# Refining a minibinder against a xylose isomerase-like TIM barrel protein

The target was a xylose isomerase-like TIM barrel domain-containing protein from Saprospiraceae: MYRNQILVRNIKHLTDARYFAAMGVDWMSMELNNDPTSFMRWHTFKDWVEGVKLAAEIDAVDEMLLSKTIIDARPDGVILTQLIDLEGISDAELFFDTQYVNLDKCPNDSFSIIHFDEIEADQILELNPATTFLQHDWTLDVLDKLLGLGYMGGICFTGGDEDATGMRDYELTDKLIERLMG

The starting design was a 63-residue minibinder: MKRFSDLSEEEKERLAEIFRKYKPSMDPPTAERLLAEFKGVDELSDEDFVRAYSDLREYMARQ

A model of the two together, with the target as the first chain:
């Protein structure tokens, strides 16, 4: 039975990572940057979190630095805000955090992350569900309306910090993921 | 709280041996409790666990 893919971005805490993995999300992402703590967190989560693919959020403006980061981290996917070709560098899946108007510039075998606030309802139906994730601060009402349009693509959440994601966020998140899982 | 570098070599090797042998079947809460015990605290924050495990991981890689 088909269901919407789920991506949770910018996980920072092991507790959140364990929660989302247990809920059966397909992808999680973590920031990788020049702070050594980001790599410590990456390798720790890679060693201890199972059943989910891990994507690296990289603010890469230099292909050589990007290549070194990918070799060290060995991610399942990479999330970029710039259209950079990784062919010959990595087998990782590519996600481009981009705008609807730039979709025709994305490689055919890449994922796109489109922010829900930036598109119109008629544009939603034109998205390729196999390669698109819609990102939003979802509520049940908004999610239900989207699904009622027949949207079959990916759903993207942002992870919060420990204080903001605490008991309140898990309660809503439980309901949202349950709705997506059927 | 103790840093991993403050542990004796005997303590480091015992911890490494436990993780080397049991990690494939160990869940994260168990790893957190074990590392908390070696650091002399009741529990580790996520950040403290990441740092402690990273130090242990590096020690094991040099082995």
């Amino acid at each position: 039975m088909y269901r919407n893919q789920i991506l949770v971005r910018n996980i920072k805490h092991l507790t959140d990572a364990r929660y989302f993995a247990a809920m059966g999300v397909d992808w999680m992402s973590m920031e990788l940057n020049n702070d050594p703590t980001s790599f410590m967190r990456w390798h720790t989560f890679k060693d201890w979190v199972e059943g989910v693919k891990l994507a690296a959020e990289i603010d890469a403006v230099d292909e050589m630095l990007l290549s070194k980061t990918i070799i060290d981290a060995r991610p399942d996917g990479v999330i970029l805000t710039q259209l950079i070709d990784l062919e010959g560098i990595s087998d990782a899946e590519l996600f481009f955090d981009t705008q609807y108007v730039n979709l025709d510039k994305c490689p055919n075998d890449s994922f796109s992350i489109i922010h829900f606030d930036e598109i119109e309802a008629d544009q939603i139906l034109e998205l390729n569900p196999a390669t698109t994730f819609l990102q939003h601060d979802w509520t049940l009402d908004v999610l239900d309306k989207l699904l009622g349009l027949g949207y079959m693509g990916g759903i993207c959440f942002t992870g919060g910090d420990e204080d903001a994601t605490g008991m309140r966020d898990y309660e809503l998140t439980d309901k949202l993921i349950e709705r997506l899982m059927g | 709280m103790k840093r991993f570098s403050d542990l004796s070599e005997e303590e480091k090797e015992r911890l490494a041996e436990i993780f080397r042998k049991y990690k494939p079947s160990m869940d994260p809460p168990t790893a957190e409790r074990l590392l908390a015990e070696f650091k002399g605290v009741d529990e580790l924050s996520d950040e403290d666990f990441v740092r402690a495990y990273s130090d242990l991981r590096e020690y094991m890689a040099r082995q």

The target's site comprised loop residues K12 and H13 and helical residues L14, T15, R18, M40, R41, H43, T44, F45, D47 and W48. The binder approached it with three helices and a loop.

All structures here were computed, so every effect on binding is a prediction, not a measurement. Each variant was made from, and compared with, the baseline, meaning the best design up to that point. Changed positions always belong to the binder.

## D to T at position 27

The binder's loop residue D27 only grazed target W48. Predicted affinity after the change to T stood far below the baseline's.

The variant had no reliable binding pose. So faint an original contact does not explain the loss.

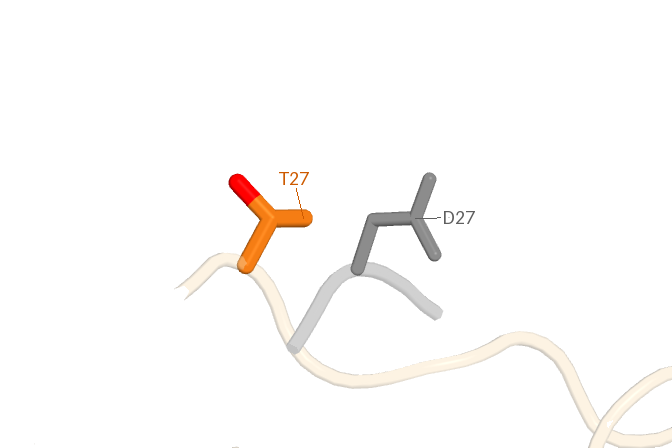
D to T at position 27, laid onto the baseline pose, with the old side chain gray and the new one orange; target residues, blue in these close-ups, are too distant to appear. In every panel, a dashed line is a polar contact in that particular model; only those that persist from model to model count as bonds in the text.

## D to V at position 46, V to H at position 50

In helix 3, D46 touched target H13 and L14 and hydrogen-bonded to T15 and to the backbone of L14 and T15. V50 rested against target M40, R41 and T44. With both changes applied, predicted binding fell sharply.

No convincing complex emerged. Valine cannot accept side-chain hydrogen bonds, and histidine is bulkier and more polar than valine, so either change could have been responsible.

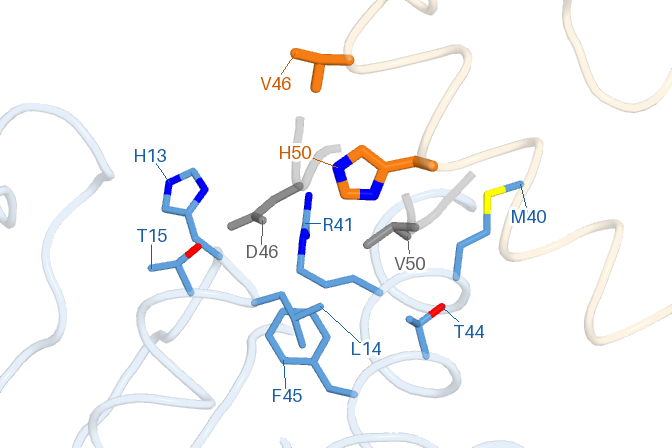
D to V at position 46 and V to H at position 50, laid onto the baseline pose near target H13, L14, T15, M40, R41 and T44.

## A to Q at position 31, R to V at position 51

A31 in helix 2 lay against target W48, while R51 in helix 3 brushed target T37. Modelled binding deteriorated greatly versus the baseline.

The binder's placement became uncertain. Glutamine may have crowded the tryptophan, though its effect was not isolated.

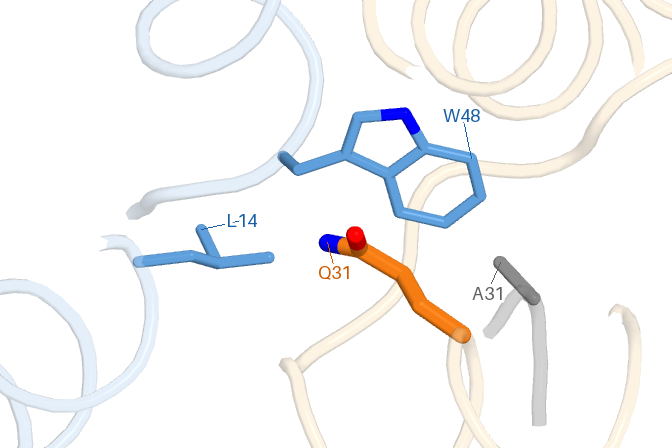
A to Q at position 31, laid onto the baseline pose beside target L14 and W48.

## Y to H at position 53

Y53 in helix 3 contacted target T44, D47 and W48 and hydrogen-bonded to D47. If tested, the histidine variant would be expected to come out far behind the baseline.

It yielded no dependable pose. The shorter histidine probably could not both cover W48 and reach D47, as tyrosine's ring and hydroxyl did.

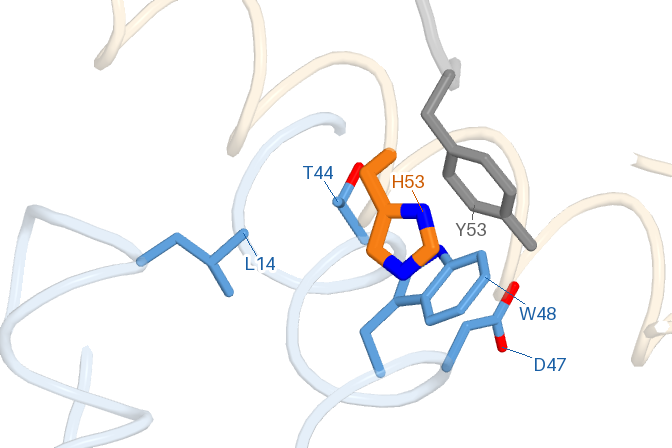
Y to H at position 53, laid onto the baseline pose among target L14, T44, D47 and W48.

## P to V at position 28

P28 in helix 2 nestled against target R18 and W48. With valine there, the binder was predicted to grip the target better, and this variant became the baseline.

V28 kept both partners. Elsewhere, binder R57 gained a hydrogen bond to target H43, while binder E32 lost its salt bridge to target R18. The branched, nonpolar valine may have let the binder settle more favorably.

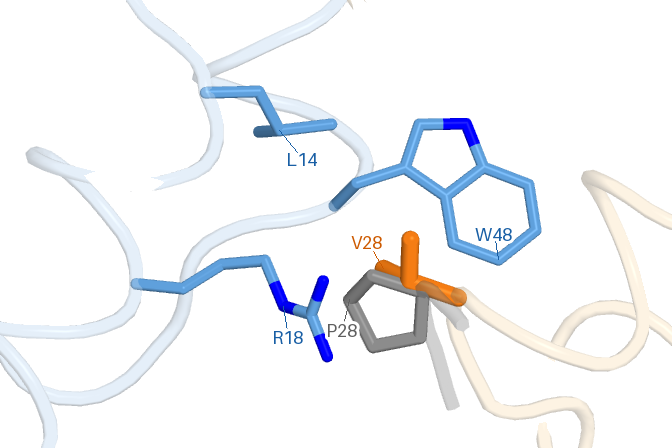
P to V at position 28, beside target L14, R18 and W48.

## V to P at position 28, S to G at position 54

V28 contacted target R18 and W48, and S54 in helix 3 touched target M40 and hydrogen-bonded to T44. Against the baseline, predicted binding was much weaker.

No pose could be trusted. Restoring proline undid the previous gain, but the starting design had docked with proline, suggesting that glycine contributed too. It lacks a side chain and tends to loosen helices.

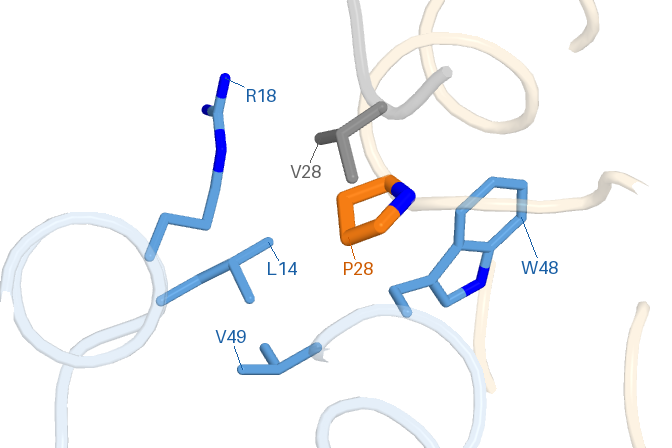
V to P at position 28, laid onto the baseline pose near target L14, R18 and W48.

## F to M at position 49

F49 in helix 3 pressed against target L14, T44 and W48. Computed affinity after the change to M stood well below the baseline's.

The docking was no longer reliable. Methionine is also hydrophobic, so the site probably needed the shape of a flat, rigid ring.

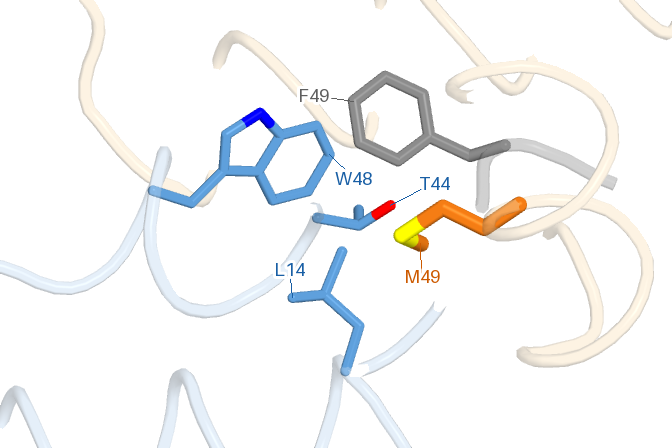
F to M at position 49, with target L14, T44 and W48.

## K to Q at position 23, A to R at position 31, D to Y at position 46

K23 in helix 1 lay along target D47 and W48 and hydrogen-bonded to the D47 backbone. A31 touched target W48, and D46 hydrogen-bonded to target L14 and T15. Applying these changes sent predicted binding steeply down.

No credible pose remained. The variant lost a positive charge near an acid and added bulk at two contact positions, and any of these could have mattered.

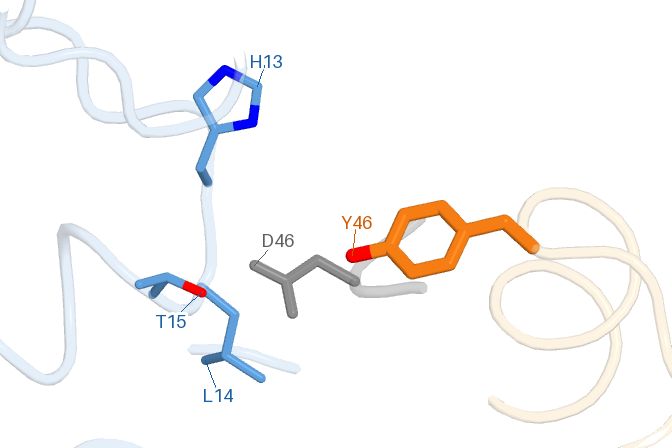
D to Y at position 46, laid onto the baseline pose by target H13, L14 and T15.

## F to M at position 19, F to Q at position 49

F19 in helix 1 leaned on target W48, which F49 also contacted along with L14 and T44. Predicted binding worsened greatly relative to the baseline.

The complex was left unresolved. Losing the ring at position 49 had already been costly alone, so this variant said little about position 19.

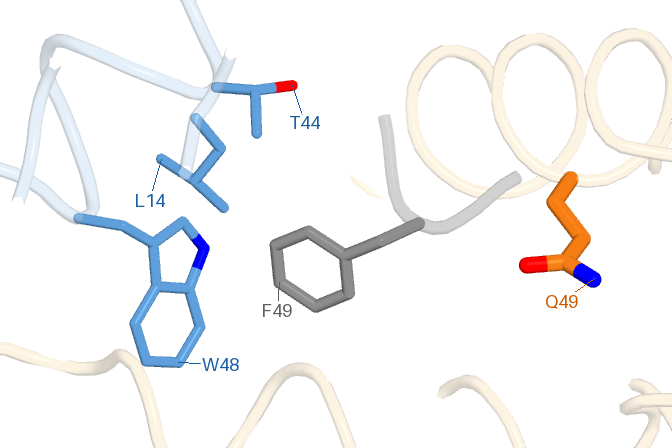
F to Q at position 49, laid onto the baseline pose against target L14, T44 and W48.

## V to L at position 28, Y to L at position 53, R to L at position 57

V28 touched target R18 and W48, and Y53 spanned target T44, D47 and W48. R57 in helix 3 hydrogen-bonded to target H43 and formed a salt bridge with D47. In a test, this variant would be expected to trail the baseline badly.

It found no clear pose. Leucines cannot replace the polar bonds to D47 and H43, a plausible cause that could not be separated from the added bulk at position 28.

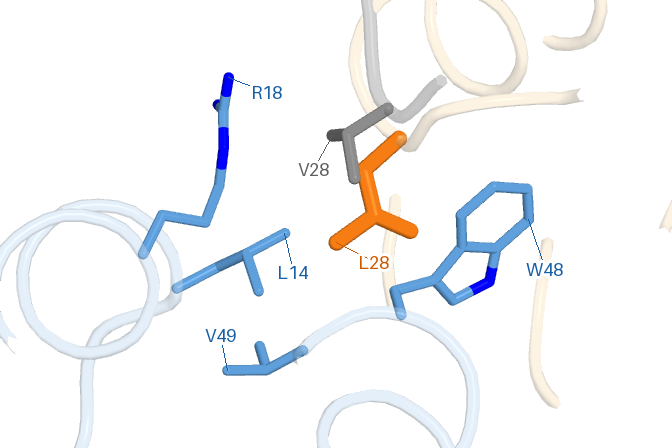
V to L at position 28, laid onto the baseline pose near target L14, R18 and W48.

## P to E at position 29, D to E at position 46

P29 in helix 2 skimmed target R18, while D46 touched target L14 and hydrogen-bonded to L14 and T15. With two glutamates, the modelled binder held the target more tightly and became the baseline.

E29 formed a salt bridge with target R18. E46 contacted target H13 and L14 and kept the bond to the L14 backbone, but lost those to T15. Giving R18 an acidic partner again was a likely benefit, although neither change was tried alone.

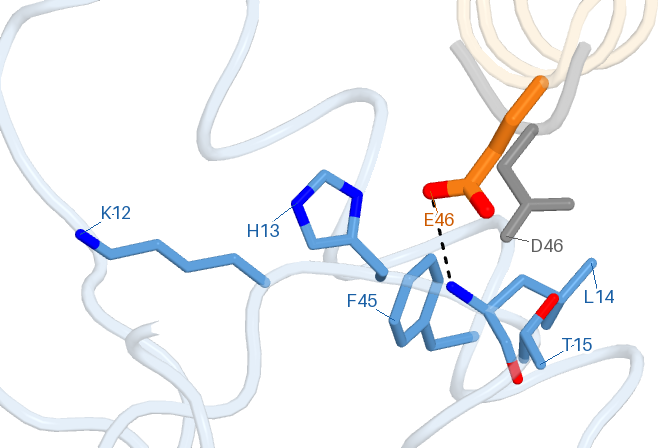
D to E at position 46, near target K12, H13, L14 and T15.

## F to V at position 19, R to S at position 57

F19 contacted target W48, and R57 bonded to target H43 and D47. Compared with the baseline, this variant was predicted to be far weaker.

Its position on the target was uncertain. Both replacements were much smaller, so lost cover over W48, lost polar bonds, or both may have been the cause.

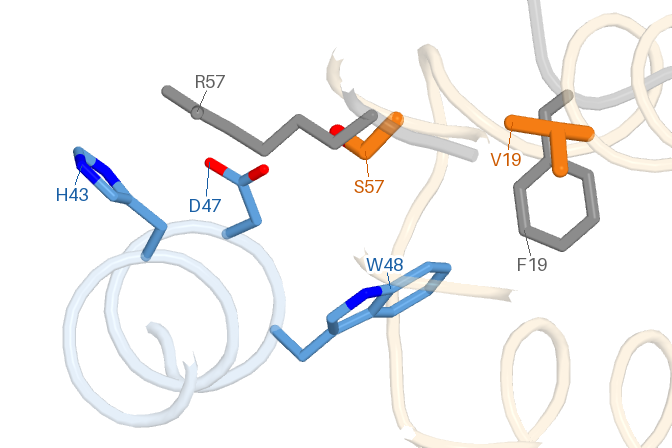
R to S at position 57 and F to V at position 19, laid onto the baseline pose with target H43, D47 and W48.

## K to E at position 23, A to S at position 31

K23 lay against target D47 and W48, bonding to the D47 backbone, and A31 touched W48. Predicted affinity after these changes stood far beneath the baseline's.

No dependable complex formed. Glutamate may have repelled D47, while serine brought a polar group to the tryptophan contact.

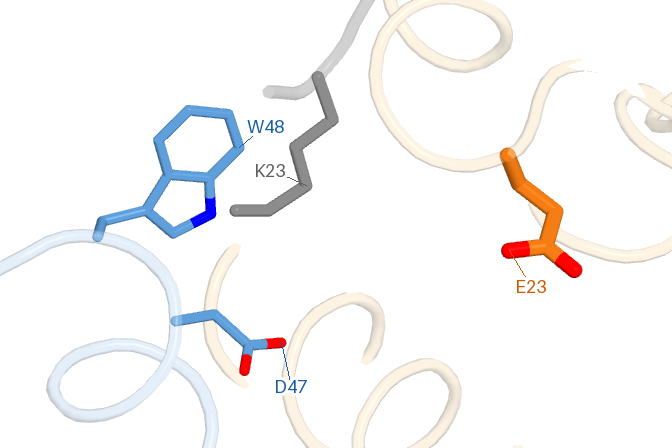
K to E at position 23, laid onto the baseline pose beside target D47 and W48.

## M to F at position 26, E to A at position 29, R to N at position 51

Loop residue M26 rested on target W48, E29 paired with target R18, and R51 grazed target T37 and M40. Once these changes were applied, computed binding dropped heavily.

The pose could not be established. Alanine could not keep the salt bridge, and phenylalanine may have fitted less readily than flexible methionine, but their shares were unknown.

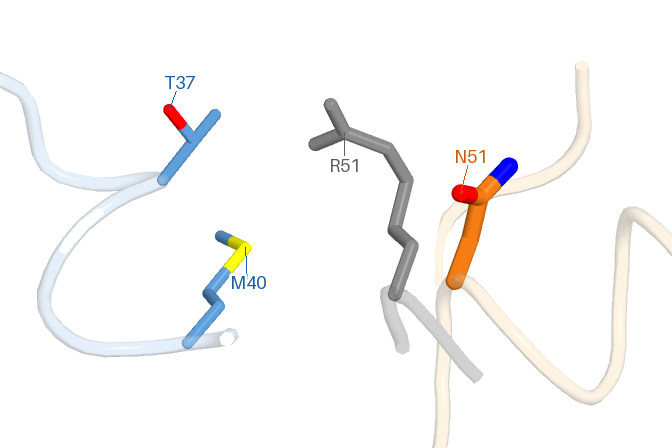
R to N at position 51, laid onto the baseline pose near target T37 and M40.

## D to T at position 27, E to M at position 32, V to I at position 50

D27 grazed target W48, E32 in helix 2 brushed target L14, and V50 contacted target M40, R41 and T44. Predicted binding improved over the baseline, and all three changes were carried forward.

T27 still only grazed W48, M32 made no lasting target contact, and I50 kept valine's partners. Isoleucine may have filled that patch better, but no variant isolated it. Threonine at position 27, so damaging alone in the starting design, was tolerated here, suggesting that its effect depended on the surrounding sequence.

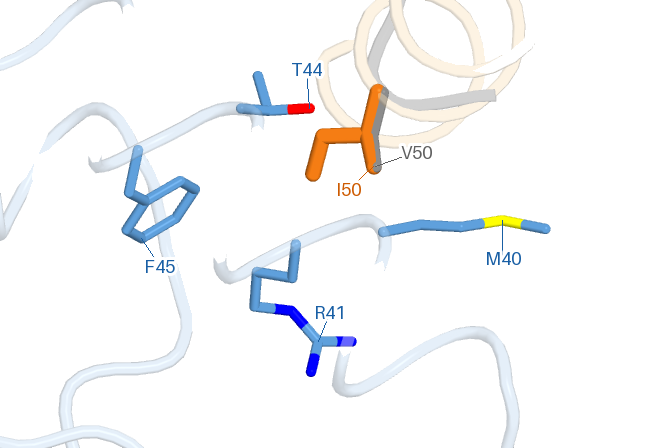
V to I at position 50, against target M40, R41, T44 and F45.

## S to R at position 25, F to Y at position 38, S to G at position 54

S25 in helix 1 and F38 in helix 2 had no consistent target contact, while S54 touched target M40. If tested, the variant would be expected to come out behind the baseline, which was retained.

R25 and Y38 also made no consistent contact, and G54 scarcely reached M40. Binder E46 gained a hydrogen bond to target T15. Reduced packing at position 54 may have outweighed that gain, though the other changes could have affected the binder's fold.

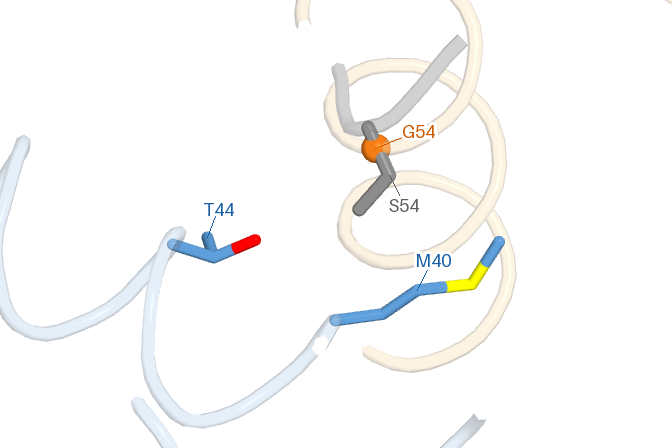
S to G at position 54, beside target M40 and T44.

## The resulting design

The best design overall was: MKRFSDLSEEEKERLAEIFRKYKPSMTVETAMRLLAEFKGVDELSEEDFIRAYSDLREYMARQ

It carried T27, V28, E29, M32, E46 and I50. It had a confidently modelled interface and was predicted to bind far better than the starting design.

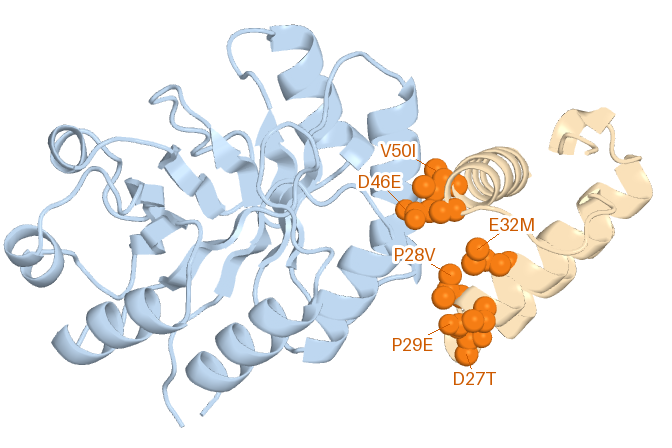
The final complex, with the target pale blue, the binder pale orange and side chains that differ from the start as orange spheres.

## What this target wants from a binder

The predictions favored enclosing target W48 with binder F19, K23, M26, V28, A31, F49 and Y53. Single changes gave the firmest evidence: phenylalanine over methionine at position 49, tyrosine over histidine at 53, and valine over proline at 28.

Evidence elsewhere came from combined changes. It favored complementary charges, with binder K23 and R57 near target D47 and binder E29 facing target R18. It also favored an acid at position 46 to accept a hydrogen bond from the target's L14 backbone, a branched nonpolar residue at 50 against target M40, R41 and T44, and alanine at 31.

The predictions argued against replacing the aromatic residues around W48 and, less directly, against removing those charges, putting larger or polar residues at position 31, or using glycine at 54.